# Fitting a minibinder to a carboxymuconolactone decarboxylase family protein

How can a small helical protein cover a surface where charged side chains, exposed loop backbone and hydrophobic groups lie together? Burying nonpolar atoms is generally favorable, but polar groups stripped of water need new partners. Here an 82-residue minibinder faces that problem on a carboxymuconolactone decarboxylase family protein.

Target sequence: MQPRMTKPYSHVPDSYRALSELERSTRDDTALTHRVQELVRLRASQINGCGFCVDMHSHDALAAGESTERLLAVAAWREAPYFTREERAALALTESMTRLADRPDPVPDQVWDDAAAVFDERALALLVTTIATINAWNRINVATRQLAGSHRRGAATAV

Starting binder sequence: HNLTRKEANERLDALTARRAPAYAIFDTLVERLQEVKRQLAAGIDPERKRREIAELRRQAREVRRFLAPLDDAYFITHMAHQ

Predicted complex (target, then binder):
């Protein structure tokens, strides 16, 4: 299976650089843990069906010390005992912001209020930005059909 | 210069071994920072808490400085083998 577009960054390098700098700014900010940000990135990627992003962020989270139990449970986090109140609020906001078109009230007041109860306004701004940024990457990678895991173990072209 | 699949996996593993402990330190610092910010908002020892916040921010930024080139190397290795 091949991507729909190889090296999309080579065609619009200024745009990719700008999006990469936005992503870097969210990783550099101390208002959220890396662990919370990776849960957010993984959940949005699962909802958007971005296999490349799911592979990347699940492995990045494992590399940062995340547990397999928590990662396997992210897709069904409401039914799992592994997530803090803060993490659950972040995951709920992630789902609402990723599924904007699915409902007439795309980010319900309760979802926002639950997040505002555990994150200060600066952390909330970062959380929203992190969610928006991964959604942008998801759309690019899904549209260009970037393949999960092809670069690590299953890539026949690596040799 | 193209890496073999084995060489790329070895590089990614080596980068992971350095990145994982640093991210654990970063998250510990951020969690402590958030707790100290809550204590400051509650009026607990405000001058000491302000100093502690400044120091925790400095330490977290130092860890990010360590991580930034490792993140770049990881993503470049990842991208080169799509």
């Amino acid at each position: 299976m091949q991507p729909r577009m190889t090296k999309p960054y080579s065609h619009v390098p200024d745009s990719y650089r700008a999006l990469s700098e936005l992503e870097r700014s969210t990783r550099d900010d101390t208002a959220l843990t890396h662990r919370v940000q990776e849960l957010v990135r993984l959940r949005a990627s699962q909802i958007n069906g971005c296999g490349f992003c799911v592979d990347m962020h699940s492995h990045d989270a494992l590399a940062a010390g995340e547990s397999t139990e928590r990662l396997l449970a992210v897709a069904a986090w409401r039914e799992a005992p592994y997530f803090t109140r803060e993490e659950r609020a972040a995951l709920a906001l992630t789902e609402s912001m990723t599924r904007l078109a699915d409902r007439p009230d795309p980010v319900p007041d309760q979802v926002w209020d639950d997040a505002a109860a555990v994150f200060d306004e600066r952390a909330l701004a970062l959380l929203v930005t992190t969610i928006a940024t991964i959604n942008a990457w998801n759309r690019i990678n899904v549209a260009t059909r970037q393949l999960a895991g092809s670069h690590r173990r299953g890539a026949a072209t690596a040799v | 210069h193209n890496l073999t699949r084995k060489e790329a996996n070895e590089r990614l593993d080596a980068l992971t071994a350095r990145r994982a402990p640093a991210y654990a330190i970063f998250d510990t610092l951020v969690e402590r920072l958030q707790e100290v910010k809550r204590q400051l908002a509650a009026g607990i020892d405000p001058e000491r808490k302000r100093r502690e916040i400044a120091e925790l921010r400095r330490q977290a930024r130092e860890v990010r400085r360590f991580l930034a080139p490792l993140d770049d190397a990881y993503f470049i290795t990842h991208m080169a083998h799509q």

All structures and binding changes below are computational predictions, not experimental observations. Substitutions are always in the binder, and each variant is built on and compared with the baseline, the best design so far.

## 1. F26L and R64E

What happens with F26L in helix 1 and R64E in helix 2?

Result: The variant comes out far behind in the prediction, with no reliable placement. In the starting design, which remains the baseline, binder Phe26 rests on target Thr30, while binder Arg64 pairs with target Asp28 and hydrogen-bonds to target Arg27's backbone. Glutamate may repel that aspartate, though the lost ring could also matter.

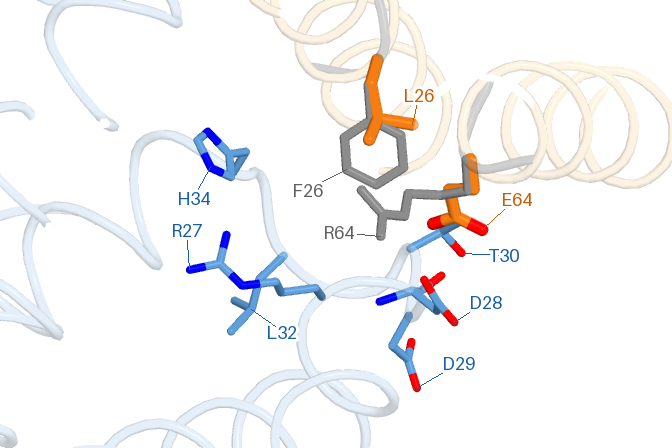
F26L and R64E, overlaid on the earlier pose near target Arg27, Asp28 and Thr30, with old side chains gray, new ones orange and target residues blue. These views use one predicted model apiece and draw its polar contacts as dashes; the description keeps to bonds found in a majority of the models.

## 2. R5L and L33F

Does helix 1 benefit from R5L and L33F?

Result: This is a much poorer predicted binder and is dropped. Binder Arg5 originally grazes target residues 152–155, and binder Leu33 grazes target Thr30. Such light contacts do not explain why the variant finds no dependable position.

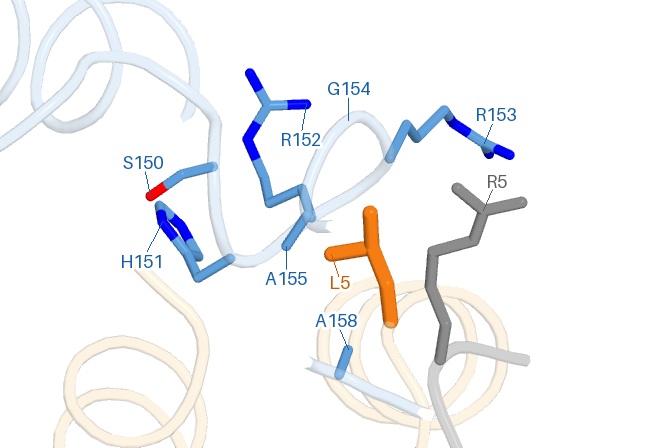
R5L, overlaid on the earlier pose near target Arg152, Arg153 and Gly154.

## 3. N9S and A73E

How do N9S in helix 1 and A73E in helix 2 fare?

Result: The pair comes out far ahead in the prediction and enters the baseline. Binder residue 9 only skims the target before and after, and residue 73 has no persistent contact. However, the binder shifts: its Leu12 meets target His151, its Met79 meets target Tyr16, and its Tyr74 hydrogen-bonds to target Asp60. These gains may outweigh losses that include binder Lys37's salt bridge to target Asp120.

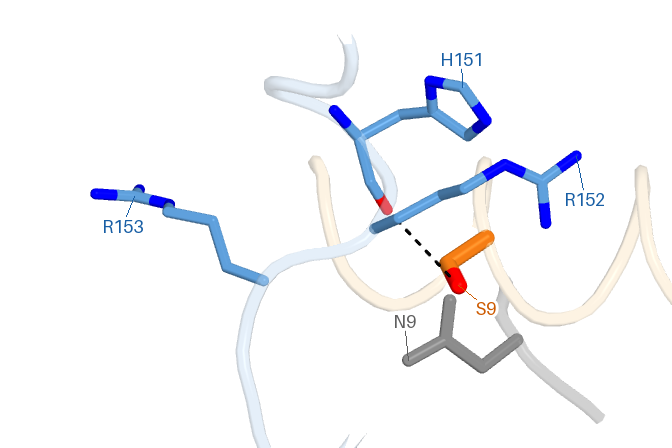
N9S beside target His151, Arg152 and Arg153.

## 4. Q34K and R48A

What follows from Q34K in helix 1 and R48A in helix 2?

Result: The variant falls far behind in the prediction, cannot be placed reliably and is discarded. Binder Gln34 hydrogen-bonds to target Ala31's backbone, a geometry lysine may not reproduce. Binder Arg48 has no lasting target contact, so any effect there is probably indirect.

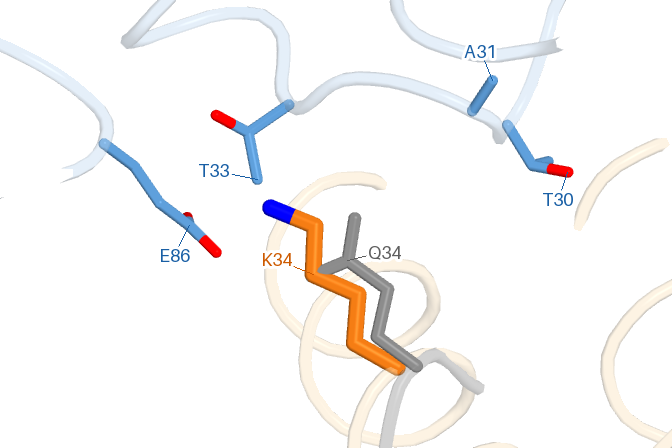
Q34K, overlaid on the earlier pose near target Thr30, Ala31 and Thr33.

## 5. R5P and T16S

How does helix 1 respond to R5P and T16S?

Result: They give a better predicted binder, the new baseline. Before and after, binder residues 5 and 16 only brush target His151 and Ala63, respectively. Binder Ala80's backbone gains a hydrogen bond to target Lys7, while binder Tyr74 loses its bond to target Asp60. Proline is often tolerated near a helix's start, but the local contacts leave the gain unexplained.

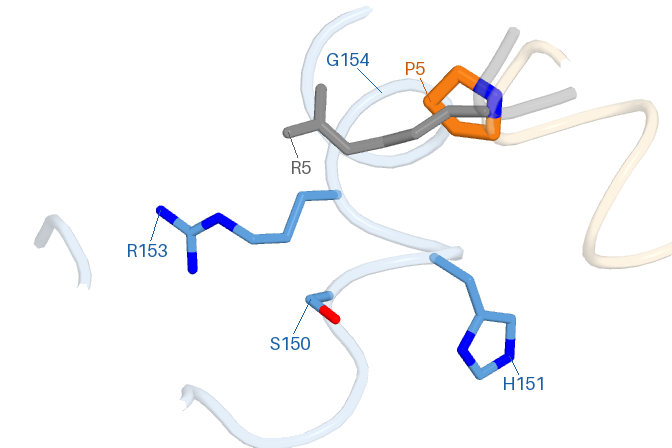
R5P beside target Ser150, His151 and Gly154.

## 6. F26I and E31I

Do the isoleucines of F26I and E31I suit helix 1?

Result: The prediction puts them far behind, and neither is kept. Binder residue 26 loses target Thr30, and residue 31 loosens against target Thr33. The binder moves, breaking its Arg64 salt bridge to target Asp28. Short, branched isoleucine may lack the necessary reach.

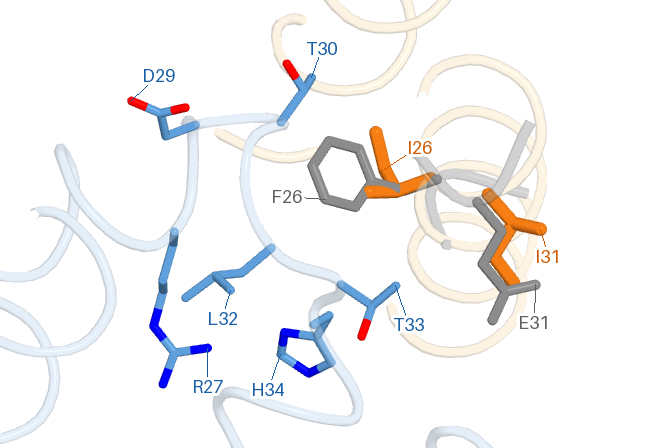
F26I and E31I near target Thr30, Thr33 and His34.

## 7. S16T, V30A and H78F

What do S16T and V30A in helix 1 do alongside H78F in helix 2?

Result: They make a much poorer predicted binder, so the baseline stands. Binder Phe78 keeps histidine's contacts with target Phe52, Met56 and His151, and binder residue 16 stays peripheral. Shrinking binder Val30 loses target Thr33, and binder Arg19's salt bridge to target Asp60 disappears. Either loss could contribute.

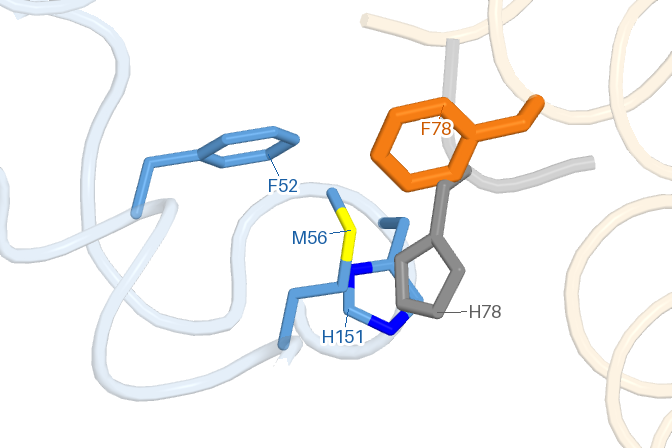
H78F among target Phe52, Met56 and His151.

## 8. A8E and A20V

What comes of enlarging helix 1 alanines through A8E and A20V?

Result: This variant lands far behind in the prediction and is set aside. Binder Glu8 now grazes target Arg152, and binder Val20 reaches target Gly65 as well as Ala64. Yet binder Leu12, Met79 and Ala80 lose their contacts with target His151, Tyr16 and Lys7, respectively. Added bulk may disturb the wider fit.

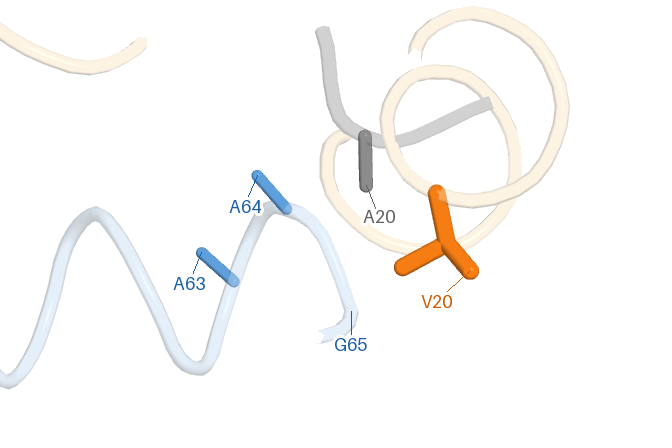
A20V beside target Ala63, Ala64 and Gly65.

## 9. L12Q, Q34S and R64L

How do L12Q and Q34S in helix 1 combine with R64L in helix 2?

Result: A much poorer predicted binder emerges, with uncertain placement, and the baseline holds. Binder Leu12 ordinarily lies against target His151, binder Gln34 bonds to target Ala31's backbone, and binder Arg64 pairs with target Asp28. Added polarity, shorter reach and lost charge could each undermine the corresponding contact.

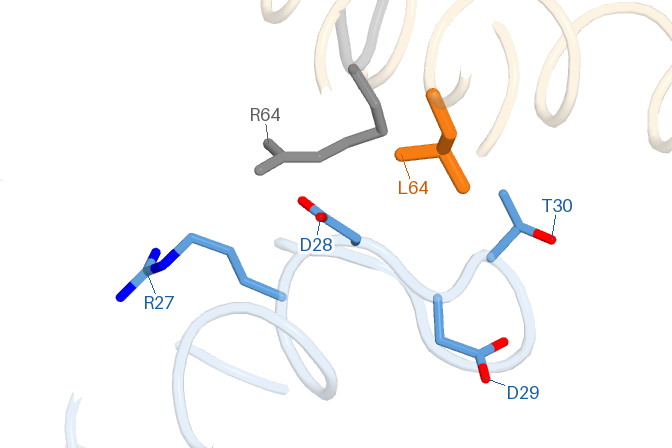
R64L near target Arg27 and Asp28.

## 10. I25E, R57Y and I76M

What is the effect of I25E in helix 1 with R57Y and I76M in helix 2?

Result: The variant comes out ahead in the prediction and becomes the baseline. None of the replaced residues touches the target consistently. Now binder Met76 packs against target Tyr9, binder Tyr57 brushes target Thr30, and binder Leu33 settles on that threonine. Binder Glu25 remains uninvolved. Flexible methionine plausibly suits the aromatic ring, although its contribution is not isolated.

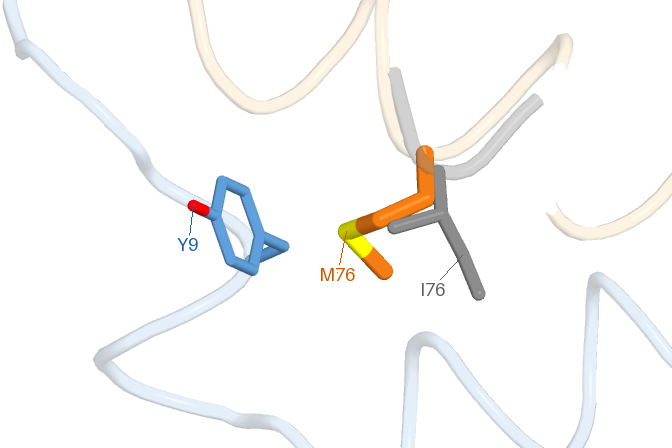
I76M beside target Tyr9.

## 11. D27T, Y74Q and Q82R

Where do D27T in helix 1, Y74Q in helix 2 and terminal Q82R leave the design?

Result: It ends far behind in the prediction, lacks a trustworthy placement and is dropped. In the baseline, binder Asp27 hydrogen-bonds to the backbone of target His34 and Arg35, and binder Tyr74 covers target Met56 and Asp60. Binder Gln82 bonds to target Lys7 and Asn141. Changing length and charge may disrupt any of these interactions.

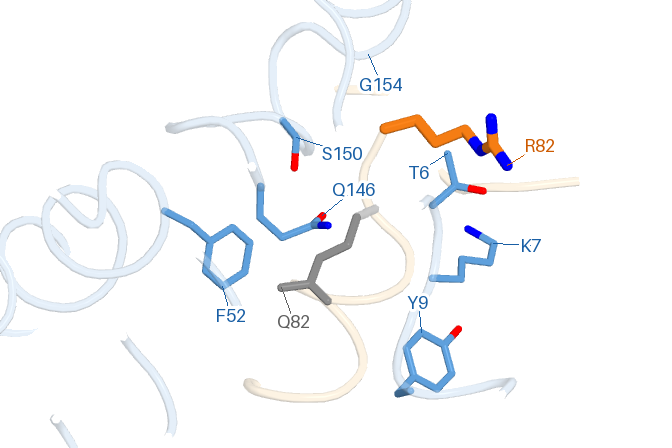
Q82R, overlaid on the earlier pose near target Lys7, Phe52 and Gln146.

## 12. P5T, D27A and D71A

How do P5T and D27A in helix 1 perform with D71A in helix 2?

Result: The variant is a far poorer predicted binder and is not kept. Binder residue 5 leaves target Arg152 and Gly154, while binder Ala71 meets target Arg24 in a shifted pose. Binder Ala27 still touches target His34 but cannot make aspartate's hydrogen bonds to the target backbone, a likely cost.

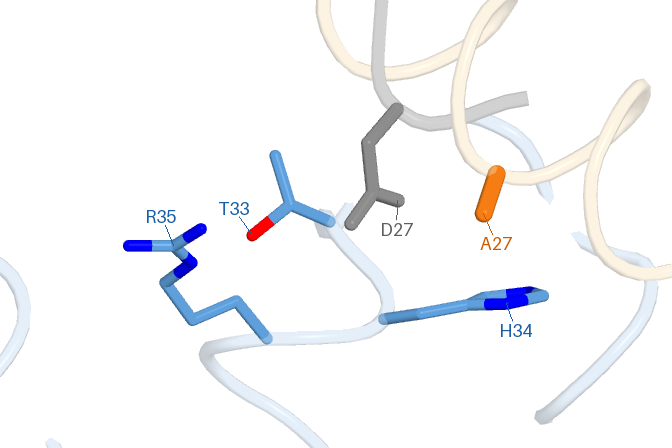
D27A beside target Thr33, His34 and Arg35.

## 13. S9T and R19N

What do S9T and R19N bring to helix 1?

Result: They come out far behind in the prediction, with no convincing placement, so the baseline stays. Binder Ser9 only skims target His151 and Arg152. Binder Arg19 forms a salt bridge with target Asp60 despite lying near the like-charged target Arg27. Neutral asparagine cannot replace that bridge, which may explain the decline.

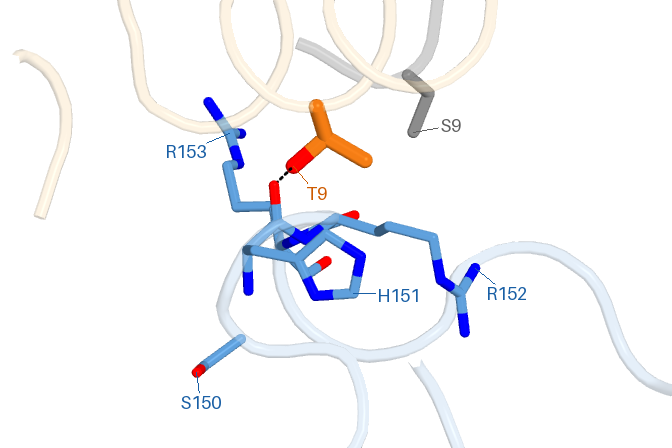
S9T near target His151 and Arg152.

## 14. V30Y, F75Y and Q82Y

Does tyrosine suit helix 1 (V30Y), helix 2 (F75Y) and the terminus (Q82Y)?

Result: Together these yield a much poorer predicted binder, which is discarded. Binder Tyr75 retains target Arg27 and Met56, but binder Tyr82 loses glutamine's hydrogen bonds and close packing. Binder residue 30 trades target Thr30 for Leu32, and binder Asp27 loses its bonds to the target backbone, perhaps displaced by the neighboring ring.

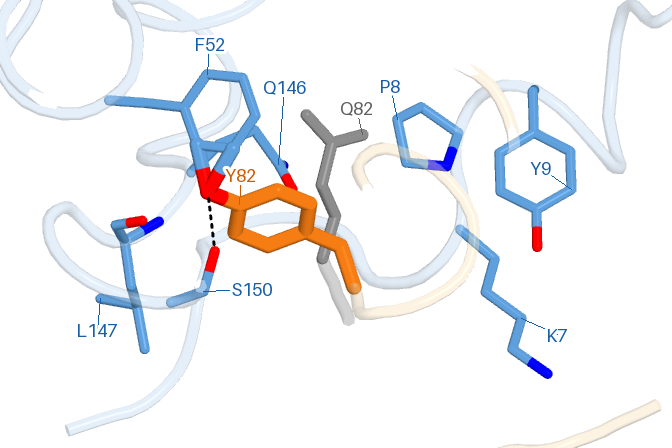
Q82Y near target Lys7, Phe52, Gln146 and Ser150.

## 15. S16Y and Y23S

What if S16Y and Y23S move a ring along helix 1?

Result: The swap comes out far behind in the prediction and is not adopted. Binder Tyr16 packs against target Asp60 and Ala63, and binder Ser23 replaces ring packing on target His34 with a hydrogen bond. Binder Arg64 also loses its salt bridge to target Asp28. The new contacts apparently fail to compensate.

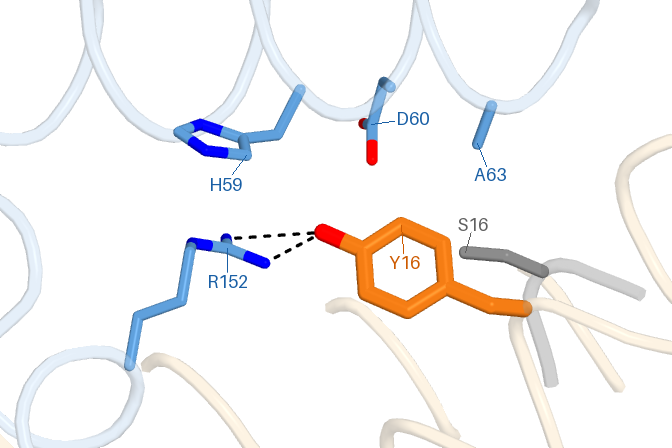
S16Y beside target Asp60 and Ala63.

## 16. H78Q and H81N

How do amides compare with helix 2 histidines in H78Q and H81N?

Result: The variant is a far poorer predicted binder, so both histidines stay. Binder residue 78 leaves target Phe52 and Met56 for His151, and binder residue 81 switches its hydrogen bonding from target Ser150 to His151. Glutamine may cover the hydrophobic patch less well than a ring. Binder Arg19 also loses its salt bridge.

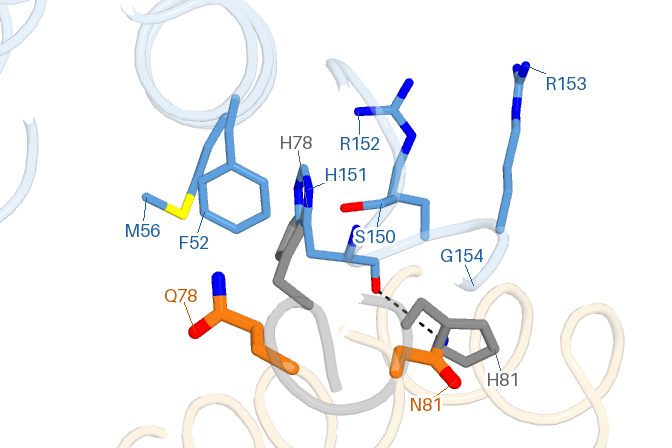
H78Q and H81N near target Phe52, Met56, Ser150 and His151.

## 17. P5R, S9N and M76I

What happens when P5R, S9N and M76I restore starting residues in both helices?

Result: The combination falls far behind in the prediction and is dropped. Binder Asn9 gains packing on target His151, but binder His81 loses it. Binder Arg5 gives up proline's contacts with target Arg152 and Gly154, and binder Ile76 loses target Tyr9, consistent with methionine's reach being useful.

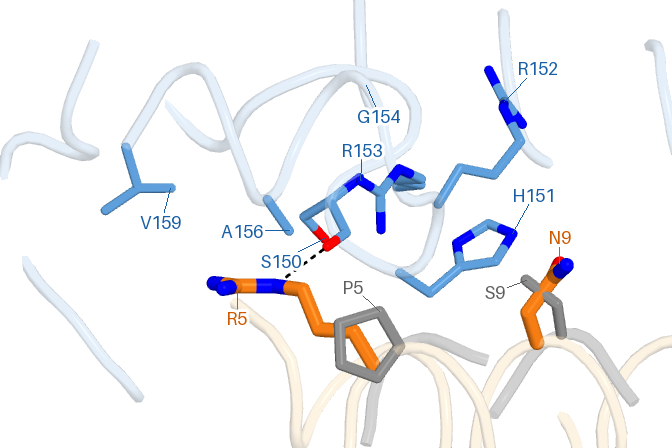
P5R and S9N near target His151, Arg152 and Gly154.

## What this target wants from a binder

The best design is variant 10, a far better predicted binder than the start. It carries R5P, N9S, T16S, I25E, R57Y, A73E and I76M.

Final binder sequence: HNLTPKEASERLDALSARRAPAYAEFDTLVERLQEVKRQLAAGIDPERKRREIAELYRQAREVRRFLAPLDDEYFMTHMAHQ

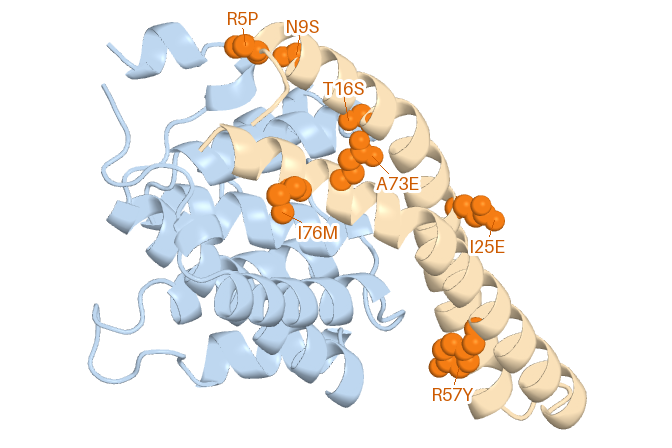
The final complex, with the target pale blue, the binder pale orange and side chains that differ from the start as orange spheres.

Because substitutions come in groups, individual preferences are inferences. For polar contacts, the predictions favor binder Arg19 and Arg64 opposite target Asp60 and Asp28, binder Asp27 against the backbone of target His34 and Arg35, and binder Gln82 bonding to target Lys7 and Asn141.

For packing, they favor rings at binder positions 74, 75 and 78 around target Met56, and flexible methionines at 76 and 79 against target Tyr9. Along helix 1, binder Pro5 meets target Arg152, binder Leu12 covers target His151, and binder Tyr23 rests on target His34. The binder's hydrophobic Phe26, Val30 and Leu33 gather around target Thr30.

The predictions favor keeping binder positions 9, 16 and 20 small. They weigh against combinations that remove the charged anchors, replace interface rings with smaller or nonaromatic side chains, or add bulk that gains a local contact at the expense of established ones.